Client: The target is a periplasmic heavy metal sensor from a Deltaproteobacteria bacterium: MTHVSRATLIMVLMGWLAPAWAGPPDGMGGPGMMESGPPPGPPAFLKQVFPPKLVMEHQQEIGLRPAQVDAIKQAMHEAQQQLVDLQWRLDAESEALGKLLAADHVDEAAVLAKLGQVTAIEQQVKKVNFTLLVRIKNQLDSQQQEKLRALRPAHPFGPPGGPPP

The starting nanobody, numbered sequentially like the target, is: EVQLVESGGGLVQAGGSLRLSCAASGFTLRRYVATWYRQAPGKEREWVAAIDTLGFTAYADSVKGRFTISRDNSKNTVYLQMNSLKPEDTAVYYCNVANPLMPFLGDEYWGQGTQVTVSS

Consultant: Each effect I describe rests on a model of how the proteins fit together, so structures and outcomes alike are computed, not measured.

Client: What happens with alanine 58 to glycine and tyrosine 59 to serine, in the binder's CDR2 loop?

Consultant: Predicted affinity is essentially unchanged, so the starting design stays. Old and new residues alike only graze the target's Met34 and Ser36, suggesting little depends on them. The binder shifts, and its Tyr37 gains contact with the target's Pro159.

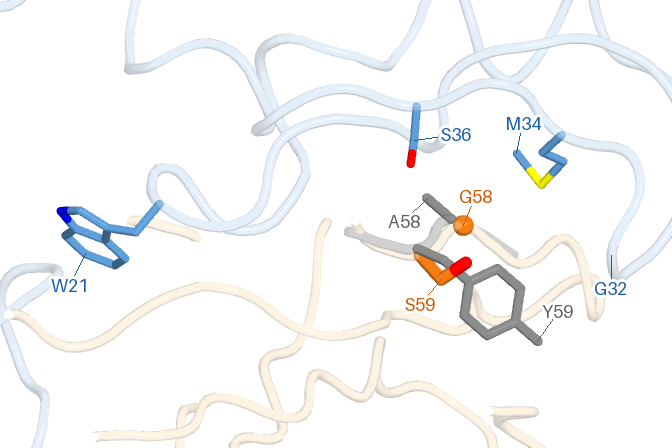
Positions 58 and 59 changed to glycine and serine near Met34 and Ser36, with old side chains gray, new ones orange and target residues blue. Dashes in these pictures mark polar contacts in a single prediction; only those that persist from model to model count as bonds in the text.

Client: And phenylalanine 56 to glutamine in CDR2, with leucine 101 to valine in CDR3?

Consultant: Predicted affinity rises, making this the best design so far. The shorter Val101 trades the target's Leu90 for Leu83, keeping Gln87, Val125 and a backbone hydrogen bond to Asn129. Gln56 brushes the target's Gly23, where phenylalanine had no lasting contact. The pose moves too, and either replacement could be responsible.

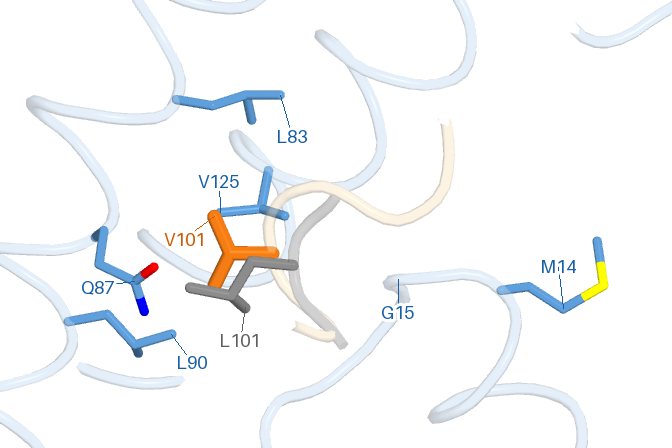
Leucine 101 to valine among the target's Leu83, Gln87, Leu90 and Val125.

Client: What about threonine 28 to proline in CDR1, with methionine 102 to phenylalanine in CDR3?

Consultant: The pair is computed to be favorable and is carried forward. Phe102 rests on the target's Leu83 and Val84, as methionine did, and a rigid ring may cover that nonpolar patch better. Neither residue at 28 holds the target, though proline could stiffen the loop as the binder repositions.

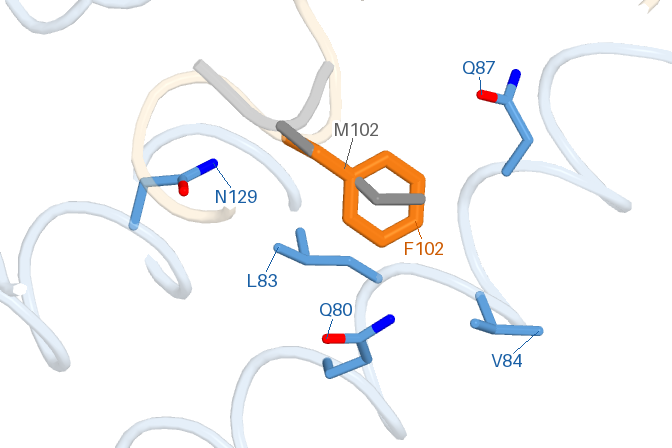
Methionine 102 to phenylalanine beside the target's Leu83 and Val84.

Client: Staying in CDR3, asparagine 99 to valine and phenylalanine 104 to methionine?

Consultant: Predicted affinity falls sharply, and no reliable complex emerges. In the best design so far, Asn99 hydrogen-bonds to the target's Gln87, and Phe104 lies against its Pro52, Asn129 and Leu133. Valine's side chain cannot make that bond and methionine lacks the flat ring, so either loss may matter.

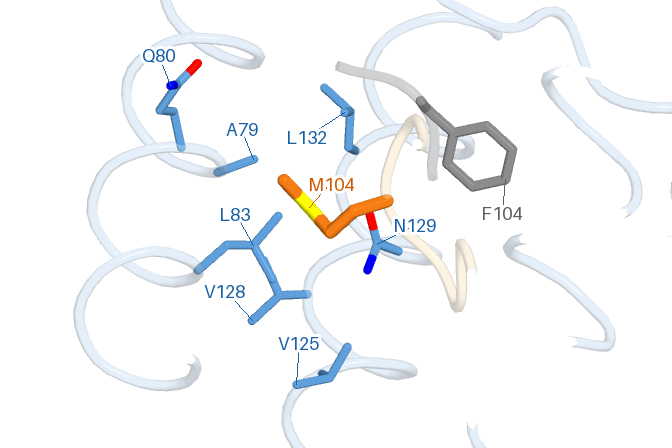
Phenylalanine 104 to methionine, overlaid on the earlier pose near the target's Asn129 and Leu132.

Client: How do arginine 31 to alanine in CDR1 and tyrosine 59 to threonine fare?

Consultant: They are computed to be strongly unfavorable, leaving the binder's placement uncertain. Arg31 normally leans on the target's Gln87 and forms a salt bridge with Asp91. Tyr59 has no stable contact here, so losing the arginine's reach and charge is the likelier cause.

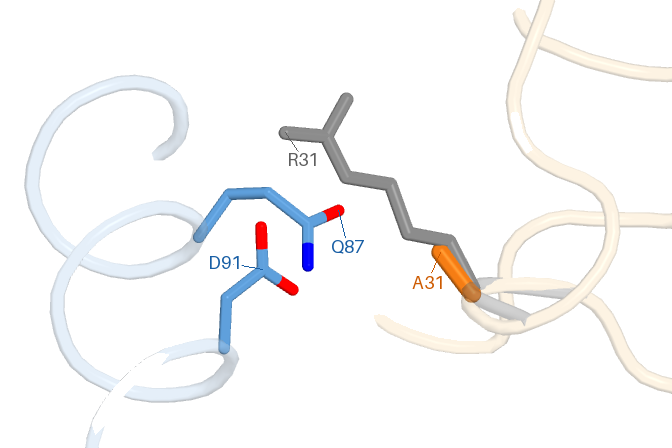
Arginine 31 to alanine, overlaid on the earlier pose by the target's Gln87 and Asp91.

Client: And the neighboring arginine 30 to serine, with proline 103 to alanine in CDR3?

Consultant: Predicted affinity falls. Ser30 gives up a second salt bridge to the target's Asp91, and Ala103 only skims the target's Asn129, where proline sat closely. The pose shifts, and binder Arg45 leaves the target's Pro159. I cannot separate these losses.

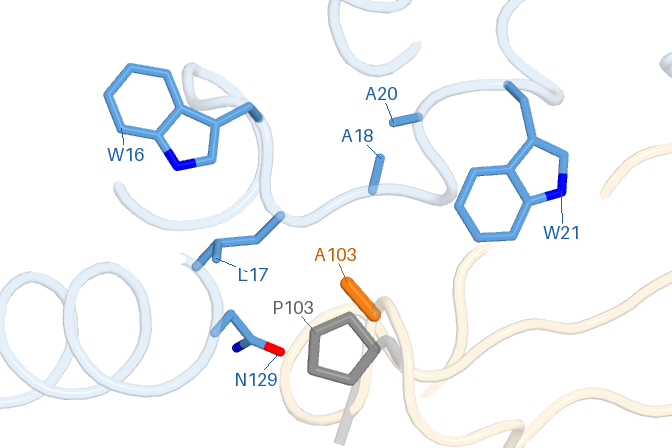
Proline 103 to alanine near the target's Trp21 and Asn129.

Client: Suppose we take arginine 31 to lysine and phenylalanine 104 to lysine?

Consultant: The variant is computed to be very unfavorable, with no trustworthy pose. Lys31 keeps the positive charge but may not reproduce arginine's pairing with the target's Asp91. Lys104 brings a charge to the spot by the target's Pro52 and Leu133, where burying it would probably be costly.

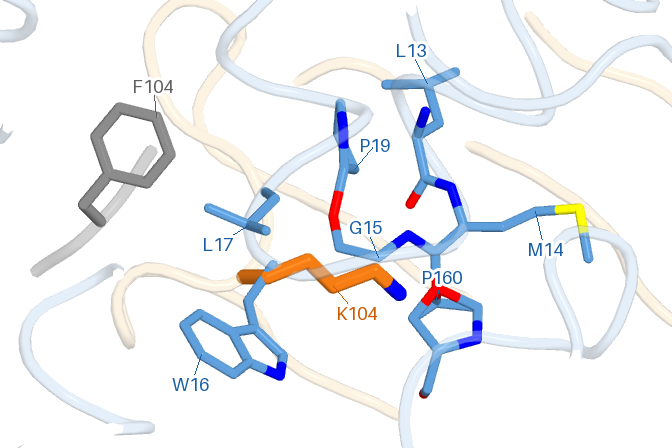
Phenylalanine 104 to lysine, overlaid on the earlier pose near the target's Trp16 and Leu17.

Client: What of arginine 31 to threonine, with leucine 105 to glutamate in CDR3?

Consultant: Predicted affinity falls steeply, and the binder finds no convincing position. Threonine cannot form the salt bridge to the target's Asp91. Leu105 nestles among the target's Met76, Ala79, Gln80 and Leu132, a largely nonpolar setting that likely suits a carboxylate poorly.

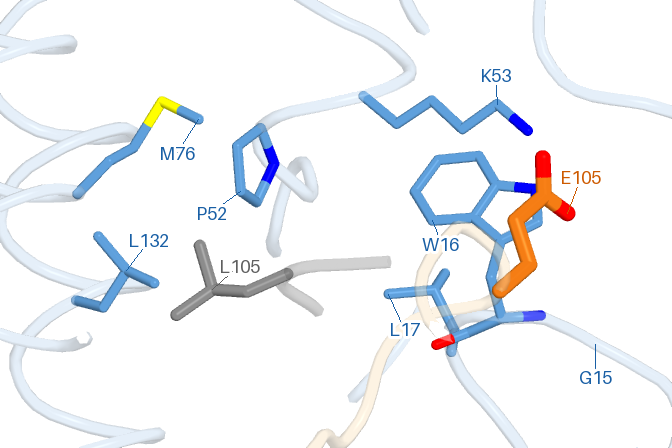
Leucine 105 to glutamate, overlaid on the earlier pose near the target's Met76 and Leu132.

Client: Then phenylalanine 104 to leucine and leucine 105 to asparagine?

Consultant: These are computed to be unfavorable. In a shifted pose, Leu104 keeps the target's Pro52 and Leu133 and trades Asn129 for Leu132. Asn105 hydrogen-bonds to the target's Gln80, which binder Phe102 now also touches, but loses leucine's packing. The new bond apparently does not repay the lost nonpolar surface.

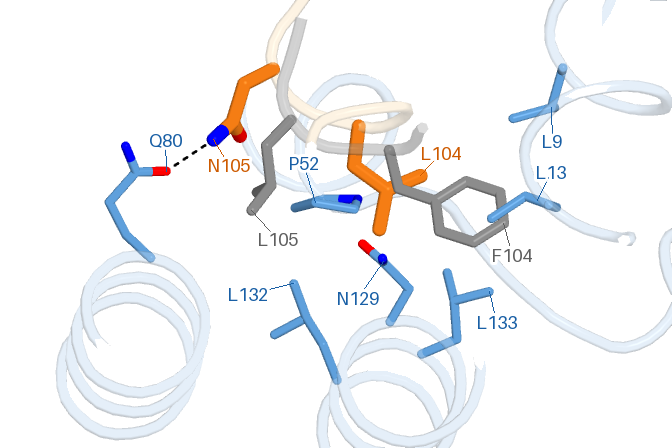
Leucine at 104 and asparagine at 105 near the target's Pro52, Gln80 and Leu133.

Client: And phenylalanine 102 to asparagine, again with phenylalanine 104 to leucine?

Consultant: Predicted affinity falls a long way. The binder shifts, and Asn102 hydrogen-bonds to the target's Gln80, keeping Leu83 but losing Val84. Leu104 retains the ring's partners and adds the target's Leu132 and Phe157. The contacts alone do not explain so large a drop, though removing two aromatic rings may loosen the fit.

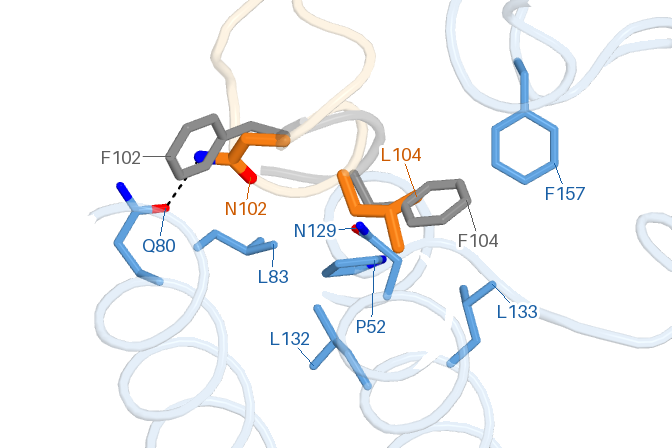
Asparagine at 102 and leucine at 104 near the target's Gln80, Leu83 and Phe157.

Client: What follows from arginine 30 to glycine and arginine 31 to glycine?

Consultant: The result is computed to be highly unfavorable, without a dependable binding mode. Both side chains that pair with the target's Asp91 are gone, as is the packing on its Gln87. Adjacent glycines may also make CDR1 floppy.

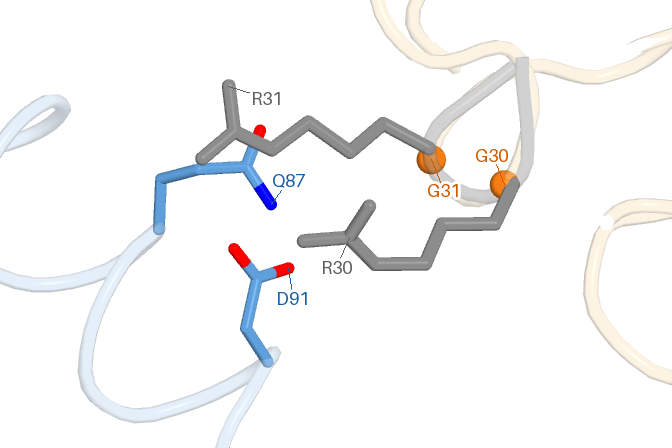
Arginines 30 and 31 to glycine, overlaid on the earlier pose by the target's Gln87 and Asp91.

Client: How about aspartate 52 to tryptophan in CDR2, with leucine 105 to tyrosine?

Consultant: Predicted affinity rises, and this becomes the best design so far. Trp52 lies on the target's Gly23 and Pro24, where aspartate had no steady partner. Tyr105 gives up the target's Ala79 and Leu132, but both packs on Met76 and Gln80 and hydrogen-bonds to their backbone. Either ring could help. As the pose adjusts, binder Phe102 reaches the target's Gln87 and Arg30 loses its salt bridge, which therefore seems dispensable.

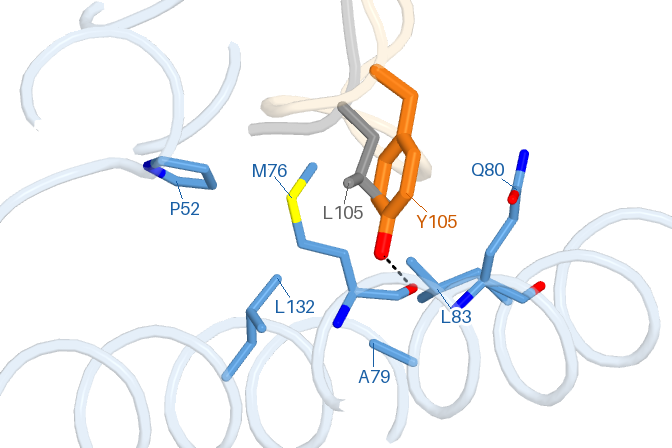
Leucine 105 to tyrosine beside the target's Met76 and Gln80.

Client: What do leucine 54 to aspartate in CDR2 and asparagine 99 to glycine do?

Consultant: They are computed to be markedly unfavorable, and the complex is no longer well defined. Leu54 sits against the target's Val118, a poor partner for a charge, and glycine cannot supply Asn99's side-chain hydrogen bond to the target's Gln87. Both may contribute.

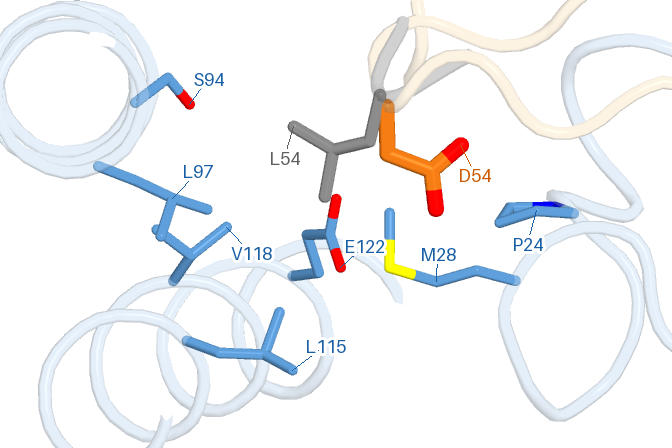
Leucine 54 to aspartate, overlaid on the earlier pose near the target's Val118 and Glu122.

Client: And phenylalanine 104 to glycine with tyrosine 109 to isoleucine, both in CDR3?

Consultant: Predicted affinity falls heavily, with no credible pose. In the best design so far, Phe104 fits among the target's Trp21, Pro51, Pro52, Asn129 and Leu133, a space glycine would leave empty. Tyr109 makes no consistent contact, so suspicion rests mainly on position 104.

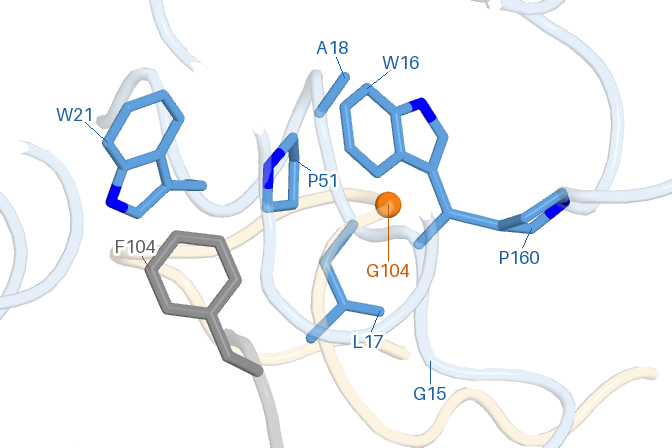
Phenylalanine 104 to glycine, overlaid on the earlier pose near the target's Trp21 and Pro51.

Client: What about valine 33 to leucine in CDR1, with valine 101 to alanine?

Consultant: This variant is computed to be severely unfavorable, and its placement is unreliable. Val33 meets the target's Ala20, where leucine might crowd. Alanine at 101 may be too short to cover the target's Leu83, Gln87 and Val125.

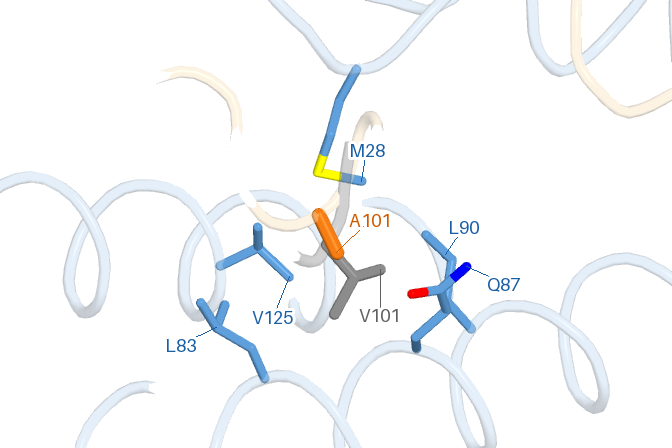
Valine 101 to alanine near the target's Leu83, Gln87 and Val125.

Client: How does tryptophan 52 to phenylalanine fare with alanine 58 to methionine?

Consultant: Predicted affinity holds about level, so the best design so far stays. Phe52 meets the target's Gly15 instead of Gly23 and Pro24, while position 58 remains out of contact. The binder moves, and its Tyr37, Trp47 and Asn96 pick up the target's Ala7, Met11 and Thr8 respectively, perhaps compensating.

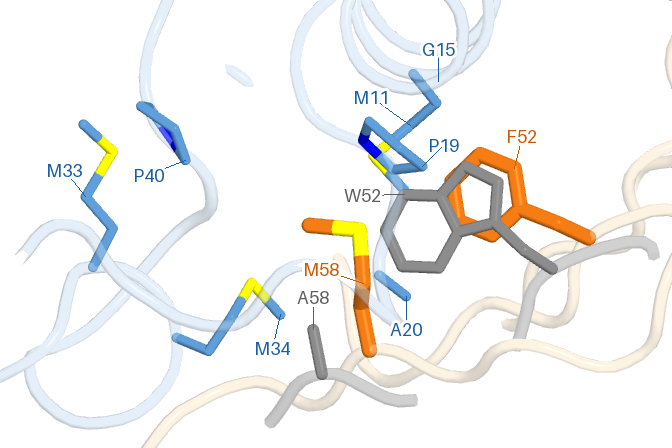
Phenylalanine at 52 and methionine at 58 near the target's Gly15 and Met34.

Client: And proline 103 to methionine with tyrosine 109 to valine?

Consultant: The pair is computed to be roughly neutral and is not kept. Proline packs on the target's Trp21 and Asn129, whereas Met103 just brushes Asn129, and position 109 stays clear. With the shift, binder Asp61 stops packing on the target's Ser36. These contacts seem to matter little.

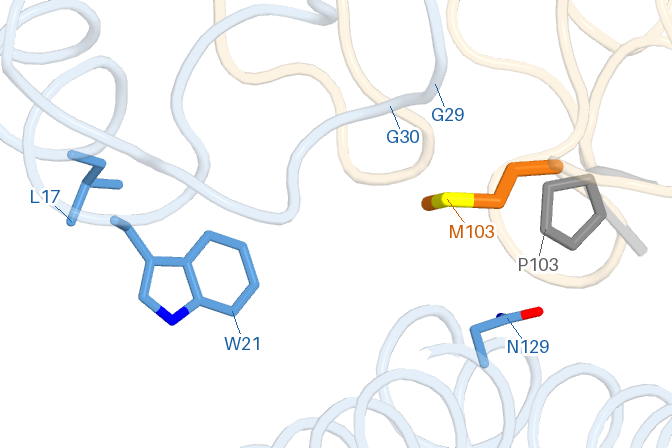
Proline 103 to methionine near the target's Trp21 and Asn129.

Client: What about asparagine 99 to histidine with phenylalanine 104 to leucine?

Consultant: Predicted affinity falls drastically, and the pose is in doubt. Histidine can hydrogen-bond, but may have the wrong shape to meet the target's Gln87. Leucine may underfill the site by the target's Trp21 and Pro52. Neither effect is isolated.

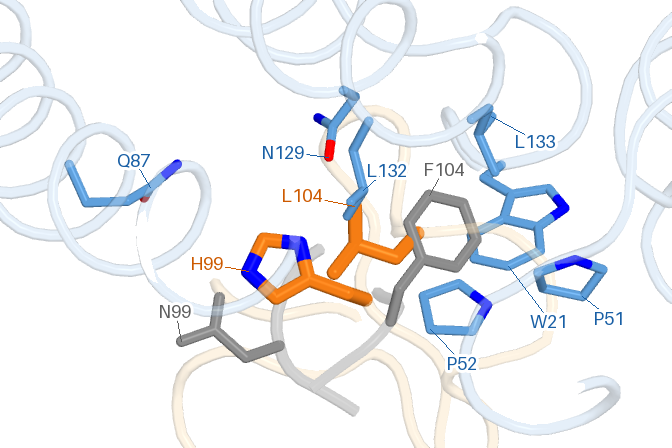
Histidine at 99 and leucine at 104 near the target's Trp21, Pro52 and Gln87.

Client: Which design comes out best overall?

Consultant: The one carrying Pro28, Trp52, Gln56, Val101, Phe102 and Tyr105. Its predicted affinity is far above the start's, and its interface is modelled with confidence: EVQLVESGGGLVQAGGSLRLSCAASGFPLRRYVATWYRQAPGKEREWVAAIWTLGQTAYADSVKGRFTISRDNSKNTVYLQMNSLKPEDTAVYYCNVANPVFPFYGDEYWGQGTQVTVSS

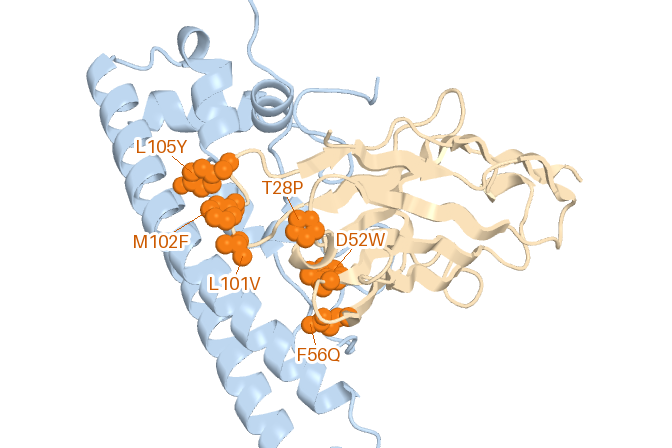
The final complex, target pale blue and binder pale orange, with side chains that differ from the start as orange spheres.

Client: So what does this target want from a binder?

Consultant: The predictions favor a largely hydrophobic CDR3 against the target's helices: compact Val101 by Leu83 and Val125, an aromatic at 102 on Leu83 and Val84, Phe104 between Trp21, Pro52 and Leu133, and Tyr105 combining packing with hydrogen bonds at Met76 and Gln80. They also favor two polar anchors, binder Arg31 to the target's Asp91 and binder Asn99 to its Gln87. Nearby, the binder's Val33, Leu54 and a ring at 52 add nonpolar contact, while 58, 59, 103 and 109 look more tolerant.

Every variant replacing Arg31, Asn99 or Phe104 loses predicted affinity, so keep those. Avoid charges at 54, 104 and 105, shrinking 101 to alanine, and trading packing at 102 or 105 for a small polar side chain. Since all replacements come in pairs, each single-position preference remains an inference.